# Reshaping a nanobody against a Hymenobacter lipocalin

The target is a lipocalin family protein from Hymenobacter, or possibly one domain of it.

Target sequence: MNKLFSFAVSLALTGALVSCGDDNNNDPQPTNQTATEKLMAKTWMVTAVTEKEGTKAAVDIFTSEDACFKDNLYKFQASNAFVVDEGKTKCFSASPQTLTGQWSLSNNDQTLSGAVSFTAAPGFVYDVELTGTIEELNQTRLILVDTETVSGVTTVTRTTFTAQ

The binder is a 120-residue nanobody, which starts as: QVQLQESGGGSVQAGGSLRLSCVASGSPFTDFSLDWYRQAPGKQRELVAGIGPDGGTTYGDFVKGRFTISRDNAKNTVYLQMDSLKPEDTAVYYCAATLSVGPIGRVRYWGHGTQVTVSS

Folding the sequences together gives this model.
């Protein structure tokens, strides 16, 4: 009565060979994922913002921001829910810990828009809005580029989100 | 907490002029973008004019050339000079102050509005 060990070895080999089609093994996300799938797969944090006015060099406008805004988390959820979590610290004590609004993709998934709005009392509104062309979207980084022209001056804002 | 108070509204004949003022209190004025909006009965609130902290101006397509926005940072006041007024300019005019906060956030404060009525 000694062949039970041979049985276990045979099952392990057969199982491994048959399972070569397993695509849910914690591998990195497939390179053919949609923009929606890539956005929804991660929690995002802003880690850089630059602004280029006209022909001037781009300027960092993120480093000097208050720390309570730098710990915010951004989520793109099912049913187009856009969630902003205020992180460990809130800059406005009256705001809720999470704000929920809507996100969408347009222009063949090349343009991302998202917005939340909170009204604390008559005459005070806190908004978080993002809009831009997706310059980069992968498992670690989302880069949005927004271009606005005011009085003949073109400003390009480049926002980098890092996956958490 | 920022508070905004509009003044200078009233009734005027078509072709006339009005100057609106908006005084801000409770925060550094120089960092705000300042805007005038208007809302006529049954219509959406729409941008009339804006002036940034750097003095850059923007006008709604329908009012560009007739109205002039300006700011006096020493008095914490934004102005809207309205010339060549038309009956279709009849609306409640609102002052708004906007401050960018964080990487993609903003806060906006609204005044209570001042009525402008233009008679034919």
């Amino acid at each position: 009565m000694n062949k039970l060990f041979s049985f276990a070895v045979s099952l392990a080999l057969t199982g491994a060979l048959v399972s070569c089609g397993d695509d849910n093994n914690n591998d990195p996300q497939p390179t053919n994922q949609t923009a929606t799938e890539k956005l929804m797969a991660k929690t995002w944090m802003v880690t850089a913002v630059t602004e280029k006015e006209g022909t001037k060099a781009a300027v960092d406008i993120f480093t000097s921001e208050d720390a309570c805004f730098k710990d915010n988390l951004y989520k793109f959820q099912a049913s187009n829910a856009f969630v902003v979590d205020e992180g460990k610290t809130k800059c406005f004590s009256a705001s809720p810990q999470t704000l929920t609004g809507q996100w969408s993709l347009s222009n063949n998934d090349q343009t991302l828009s998202g917005a939340v709005s909170f009204t604390a009392a008559p005459g005070f509104v806190y908004d978080v809005e993002l809009t831009g062309t997706i310059e980069e979207l992968n498992q670690t980084r989302l880069i949005l580029v927004d271009t606005e022209t005011v009085s003949g001056v073109t400003t390009v804002t480049r926002t980098t989100f890092t996956a958490q | 907490q920022v508070q905004l108070q509009e003044s200078g509204g009233g009734s005027v004949q078509a072709g006339g002029s009005l100057r609106l003022s908006c005084v801000a209190s409770g925060s550094p004025f120089t960092d705000f973008s300042l805007d005038w909006y208007r809302q006529a009965p049954g219509k959406q609130r729409e941008l009339v004019a804006g002036i940034g902290p750097d003095g850059g101006t923007t006008y709604g397509d329908f009012v560009k050339g007739r109205f002039t926005i300006s700011r006096d940072n020493a008095k914490n006041t934004v102005y809207l000079q309205m010339d060549s007024l038309k009956p279709e300019d009849t609306a409640v005019y609102y002052c708004a102050a906007t401050l960018s906060v964080g990487p993609i956030g903003r806060v906006r404060y609204w005044g209570h509005g001042t009525q402008v009525t233009v008679s034919s």

Numbering runs sequentially along each chain. The site includes a target strand around Val125 to Glu129, which pairs with the backbone of the binder's CDR3 loop, and nearby aromatic target residues such as Phe69, Tyr74 and Phe161.

All structures and binding effects here are computed estimates that only experiments could confirm. Each step mutates the best design so far, called the template, and is compared with it.

## Gly102Val + Val107His

In CDR3, the Gly102 backbone hydrogen-bonds to target Glu65, and Val107 packs against target Phe92, Phe124 and Tyr126. What happens when they become valine and histidine?

The variant ranks far lower, with no reliable pose. Valine may crowd the loop, or polar histidine may suit the aromatic patch poorly.

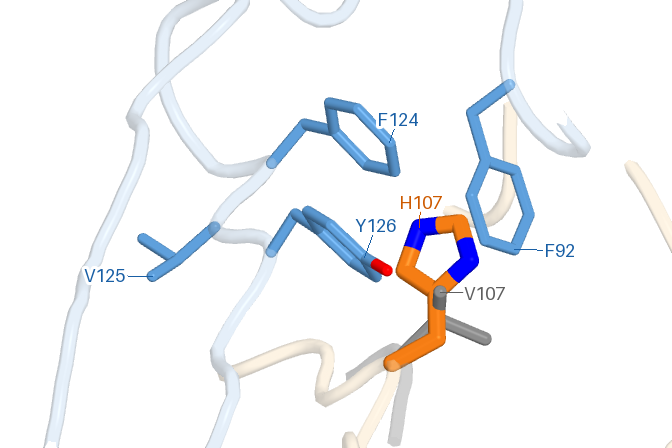
Val107His beside target Phe92, Phe124 and Tyr126, with the old side chain gray, the new one orange and target residues blue. Throughout, dashed lines are the polar contacts of just the one model drawn; the discussion ignores those that don't recur across predictions.

## Ile104Leu

Ile104 in CDR3 rests against target Tyr74, Val128, Leu130 and Phe161, and pairs its backbone with Glu129. How does its isomer leucine fare?

It is predicted to bind far better and becomes the template. Leu104 exchanges target Val128 for Val46 and keeps the other contacts. Branching farther from the backbone probably fits this hydrophobic pocket better.

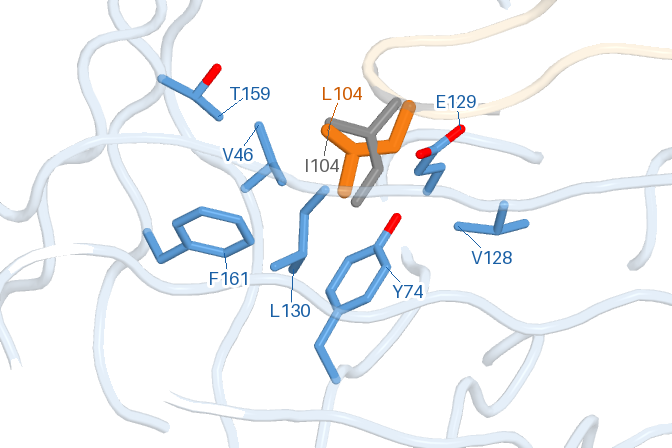
Ile104Leu among target Val46, Tyr74, Leu130 and Phe161.

## Gly102Asp

What does aspartate do in place of Gly102, whose backbone bonds to target Glu65?

It makes a much poorer predicted binder. The pose shifts, and Asp102 meets target Phe69 while losing the Glu65 bond. Binder Pro103 gains target Val49, but both it and Leu104 leave Val46. A negative charge so near Glu65 is plausibly unwelcome.

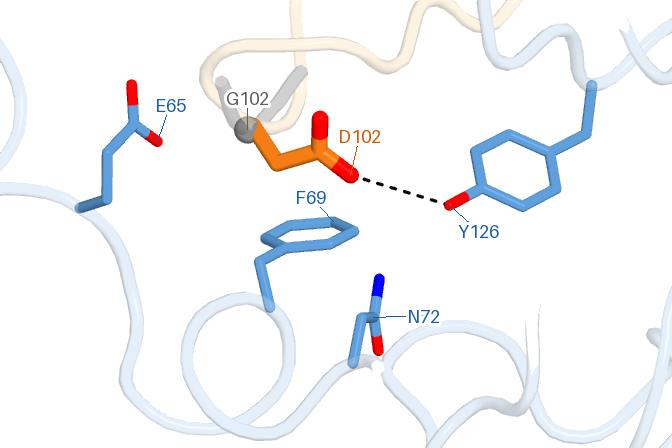
Gly102Asp near target Glu65 and Phe69.

## Gly105Tyr + Arg108Asp

Gly105 only grazes target Tyr126, Asp127 and Val128, while Arg108, also in CDR3, pairs its backbone with target Val125. What follows from tyrosine and aspartate here?

The design ranks much lower and has no dependable pose. The ring may be too bulky, or aspartate, a poor strand former, may unsettle the pairing.

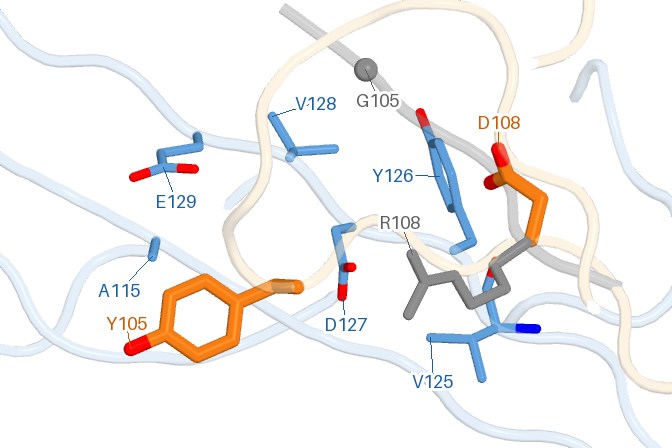
Gly105Tyr + Arg108Asp laid onto the template's pose, near target Val125, Tyr126 and Asp127.

## Val101Asn + Gly102Asn

Val101 in CDR3 lies against target Phe69, Phe92 and Tyr126, and Gly102 bonds to target Glu65. What if both become asparagine?

Predicted binding is far worse, and the model cannot place the binder with confidence. An amide may be too polar for the rings around position 101, or too large for 102.

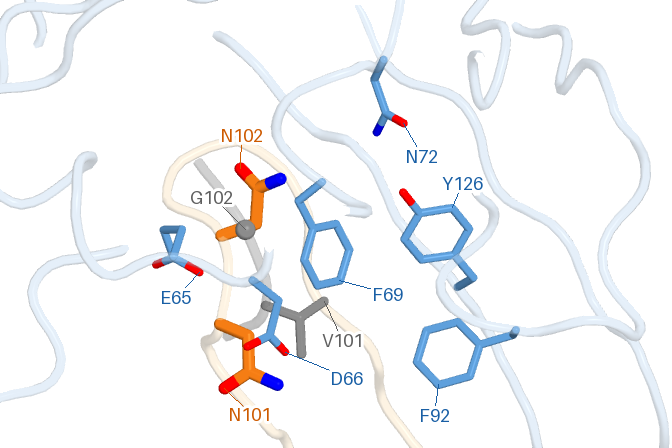
Val101Asn + Gly102Asn near target Glu65, Phe69, Phe92 and Tyr126.

## Pro103Trp + Arg106Lys

In the template's CDR3, Pro103 touches target Val46 and Phe62, and Arg106 pairs its backbone with target Asp127. How do tryptophan and lysine compare?

The variant ranks about the same, so the template stays. Trp103 adds target Val49, Ile61, Glu65, Phe69 and Lys70 and hydrogen-bonds to the Ile61 backbone, while Lys106 keeps the pairing. Binder Leu104 loses Val46, which may offset the wider contact.

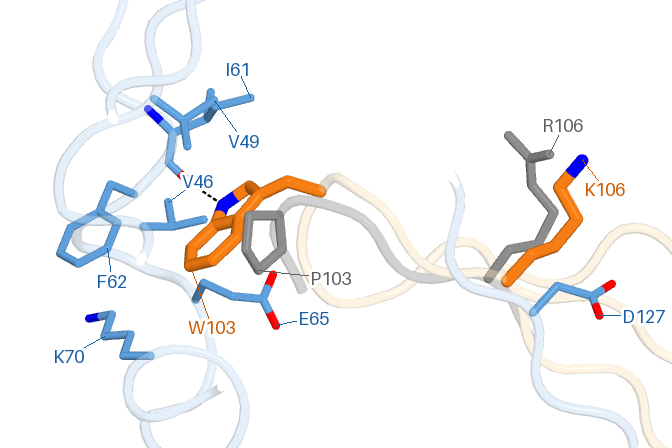
Pro103Trp + Arg106Lys with target Val46, Ile61, Phe62 and Asp127.

## Arg106Ser + Arg108Asn

These arginines pair through their backbones with target Asp127 and Val125, respectively. What comes of shortening them to serine and asparagine?

The result is predicted to bind worse. Both pairings survive, and Asn108 hydrogen-bonds to Asp127. However, the pose moves, parting binder Val107 from target Tyr126 and framework Trp110 from its packing on target Gly123. Short polar side chains may support the strand less well.

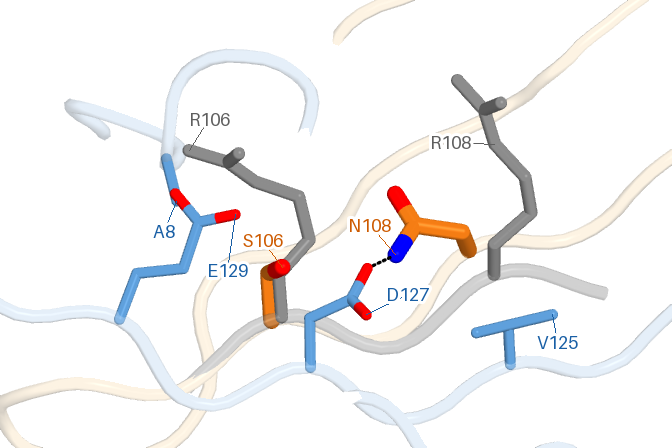
Arg106Ser + Arg108Asn alongside target Val125, Asp127 and Glu129.

## Gly105Leu + Val107Ala

Gly105 brushes target Tyr126 to Val128, and Val107 sits against target Phe92, Phe124 and Tyr126. What if the first grows to leucine and the second shrinks to alanine?

This ranks far lower. Leu105 reaches Tyr126 and Val128, but Ala107 loses Tyr126. In the shifted pose, binder Pro103 and Leu104 leave target Val46, and Trp110 no longer packs against target Gly123. Either added bulk or lost packing could displace the loop.

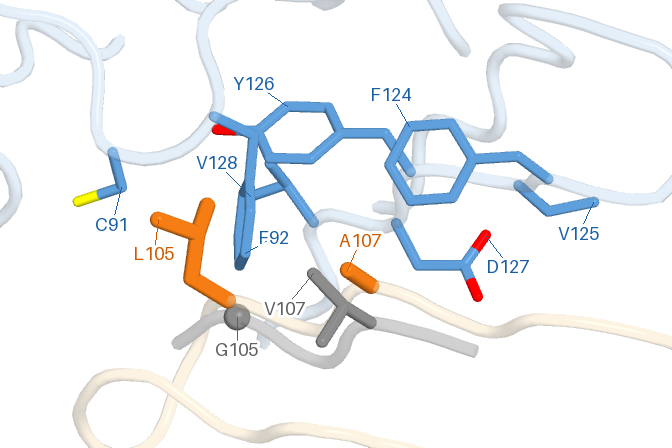
Gly105Leu + Val107Ala near target Phe92, Phe124, Tyr126 and Val128.

## Gly102Ser + Gly105Asp

Gly102 bonds to target Glu65, and Gly105 skims target Tyr126 to Val128. How does the loop respond to serine and aspartate?

It yields a better predicted binder, which becomes the template. Ser102 trades the backbone bond for packing against target Glu65 and Phe69. Asp105 touches Phe69 and Tyr126 and hydrogen-bonds to the latter. Binder Pro103 gains target Val49, Ile61 and Glu65 but loses Val46, while Val101 loses target Phe92 and Leu104 loses target Leu130. Compact polar side chains seem to fill these spaces without crowding, though neither mutation can be credited alone.

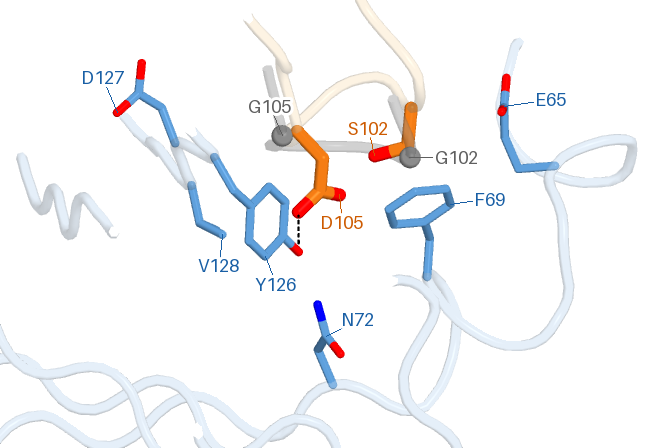
Gly102Ser + Gly105Asp beside target Glu65, Phe69 and Tyr126.

## Phe32Leu + Arg108His

Phe32 in CDR1 has no lasting contact with the target, while Arg108 pairs with target Val125. What do leucine and histidine bring?

The variant ranks lower. Leu32 also makes no lasting contact. His108 keeps the pairing, packs against target Val125 and Asp127, and hydrogen-bonds to Asp127. These gains do not explain the decline.

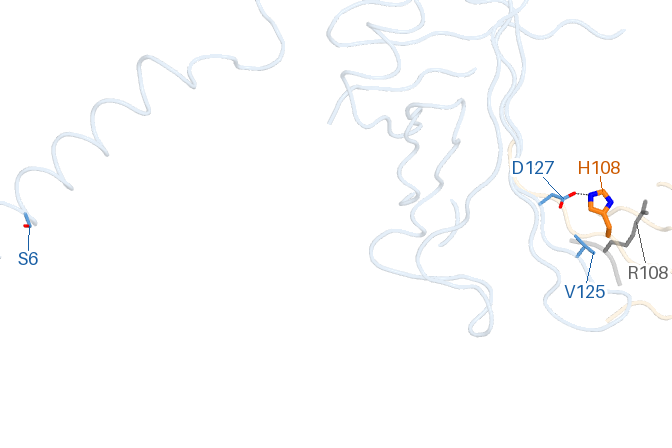
Arg108His next to target Val125 and Asp127.

## Val101Ile + Asp105Tyr

Val101 now touches only target Phe69, and Asp105 packs against Phe69 and Tyr126, hydrogen-bonding to the latter. What is the effect of isoleucine and tyrosine?

The pair is predicted to bind worse. Ile101 adds target Phe92 and Tyr126, and Tyr105 adds target Val128 and bonds to Asn72 instead of Tyr126. Binder Leu104 regains target Leu130, but Ser102 leaves target Glu65. The aspartate's fit may be worth more than the extra packing.

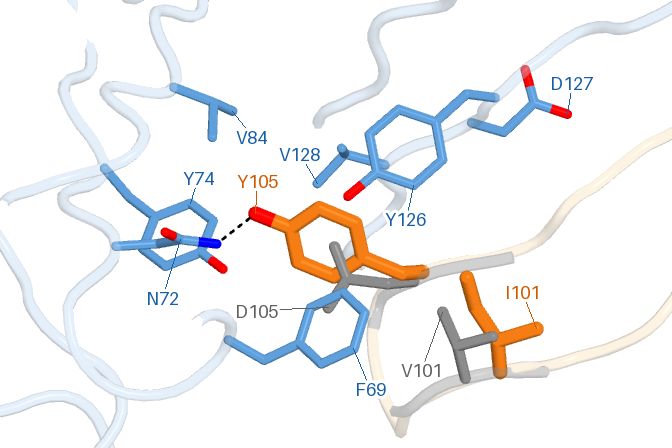
Val101Ile + Asp105Tyr near target Phe69, Asn72, Tyr126 and Val128.

## Leu99Ile + Arg108Asn

Binder Leu99 in CDR3 has no persistent target contact, and Arg108 pairs with target Val125. Where do isoleucine and asparagine lead?

They give a poorer predicted binder. Ile99 gains no steady contact. Asn108 keeps the pairing and adds hydrogen bonds to the Val125 backbone and target Asp127, but binder Trp110 stops packing against target Gly123. The new bonds may come at the expense of the strand's fit.

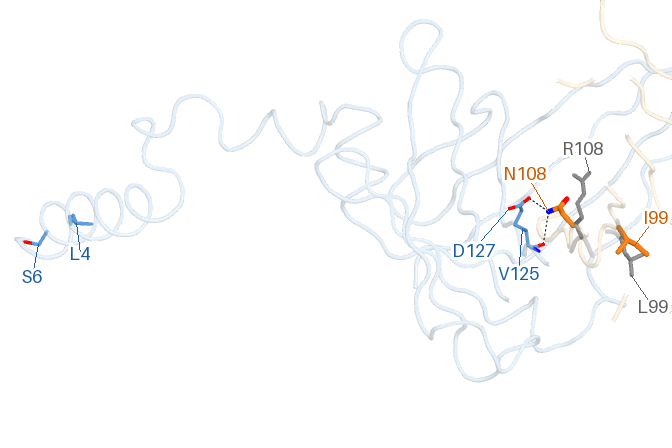
Leu99Ile + Arg108Asn near target Val125 and Asp127.

## Ser33Leu + Asp105Trp

Ser33 in CDR1 makes no regular target contact, whereas Asp105 lies against target Phe69 and bonds to Tyr126. How do leucine and tryptophan perform?

The design ranks much lower. Leu33 stays out of steady contact. Trp105 spreads across target Phe69, Val84, Leu99 and Tyr126 to Val128, bonding to Tyr74 instead of Tyr126, and binder Leu104 gains Val128. The large ring may strain the loop, although Leu33 could also be responsible.

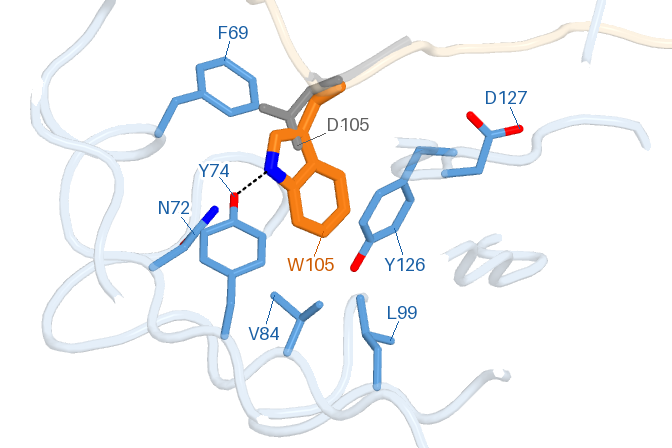
Asp105Trp among target Phe69, Tyr74, Val84 and Tyr126.

## Ser100Ile + Arg108Asn

Ser100 in CDR3 has no consistent target contact, and Arg108 pairs with target Val125. What happens with isoleucine and asparagine?

Predicted binding is worse. Ile100 just brushes target Met1 and Leu4, while Asn108 keeps the pairing and bonds to target Asp127. Every variant with Asn108 has ranked lower, which suggests a poor match, though it is never tested alone.

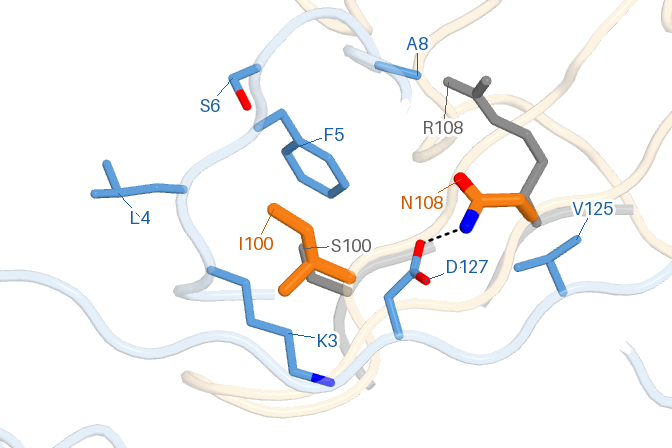
Ser100Ile + Arg108Asn near target Leu4, Val125 and Asp127.

## Phe32Lys + Thr58Val

Neither Phe32 in CDR1 nor Thr58 in CDR2 steadily touches the target. What results from lysine and valine there?

The variant is a far poorer predicted binder. Lys32 finds no steady partner, Val58 meets target Phe5, and Leu104 regains target Leu130. Binder Arg106 loses the template's salt bridge to target Glu129, and Trp110 its packing on target Gly123. Removing Phe32 may disturb the nanobody's own loop packing.

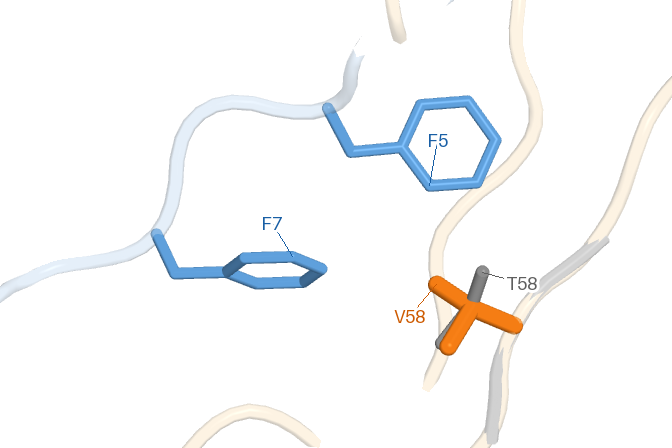
Thr58Val near target Phe5 and Phe7, with the old binder laid onto the new pose.

## Arg106Tyr + Arg108Glu

Arg106 pairs with target Asp127 and forms a salt bridge with Glu129, while Arg108 pairs with target Val125. What do tyrosine and glutamate do here?

The design ranks higher and becomes the template. Both backbone pairings hold. Tyr106 lies against Glu129, and Glu108 packs against Val125 and Asp127 despite sharing the latter's negative charge. Side-chain fit along the strand may matter more than charge, but the two contributions cannot be separated.

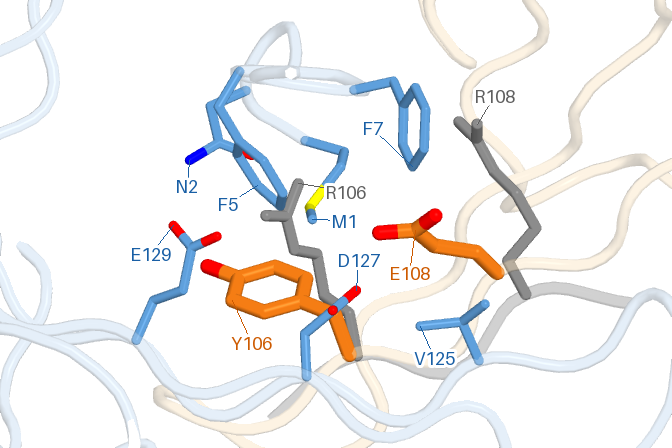
Arg106Tyr + Arg108Glu along target Val125, Asp127 and Glu129.

## Ser102Thr + Glu108Pro

Ser102 touches target Glu65 and Phe69, while Glu108 pairs with target Val125 and packs against it and Asp127. How do threonine and proline fare?

They are predicted to bind far worse, with no trustworthy pose. Proline lacks the backbone NH used in strand pairing, a likely cause, and threonine's extra methyl may also crowd position 102.

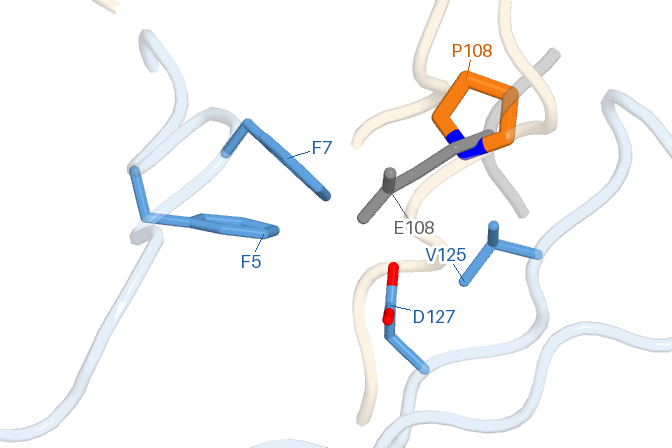
Ser102Thr + Glu108Pro laid onto the template's pose, with target Val125 and Asp127.

## Pro53Ile + Glu108Val

Pro53 in CDR2 has no sustained target contact, and Glu108 lies along target Val125 and Asp127. What if they become isoleucine and valine?

The variant ranks far lower, and its pose is uncertain. Valine normally suits strands, so the cause is unclear. It may lack glutamate's reach, or losing proline may reshape CDR2.

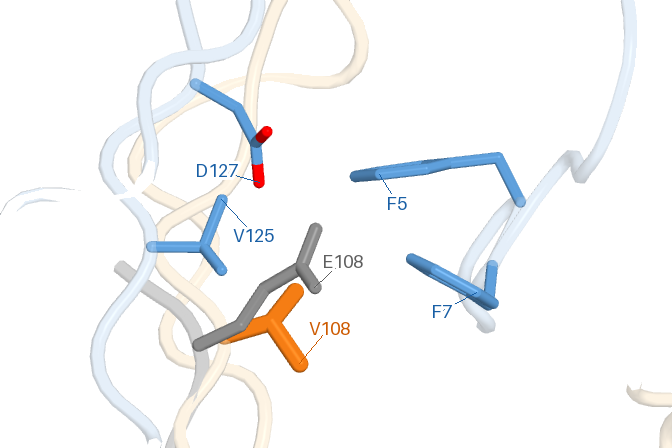
Glu108Val laid onto the template's pose, near target Val125 and Asp127.

## The resulting design

The best design carries Gly102Ser + Ile104Leu + Gly105Asp + Arg106Tyr + Arg108Glu. It is predicted to bind far better than the starting nanobody, and its interface is modelled with confidence.

Final sequence: QVQLQESGGGSVQAGGSLRLSCVASGSPFTDFSLDWYRQAPGKQRELVAGIGPDGGTTYGDFVKGRFTISRDNAKNTVYLQMDSLKPEDTAVYYCAATLSVSPLDYVEYWGHGTQVTVSS

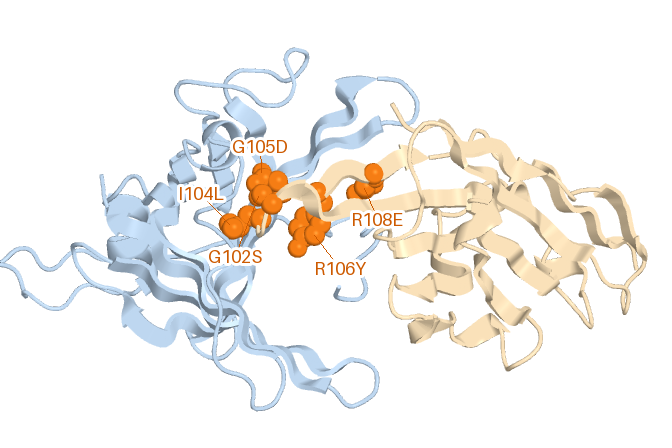
The whole final complex, with the target pale blue, the binder pale orange and the side chains that differ from the start as orange spheres.

## What does this target want from a binder?

The predictions favor a CDR3 that extends the target's sheet, with binder positions 104, 106, 108 and 110 pairing with target Glu129, Asp127, Val125 and Gly123. The clearest single gain is leucine at 104, against target Val46, Tyr74 and Phe161. Binder Val101, Val107 and Tyr109 supply hydrophobic packing on target Phe69, Phe92 and Phe124, and position 103 appears to accept proline or tryptophan.

They also favor compact polar residues at 102 and 105, serine and aspartate together, and tyrosine at 106 combined with glutamate at 108. They disfavor aspartate at 102. On the weaker evidence of paired mutations, they also argue against anything larger than serine there, bulky residues at 105, short side chains or proline at 108, and replacing Val107 or Phe32. Extra contacts alone often fail to improve predicted binding.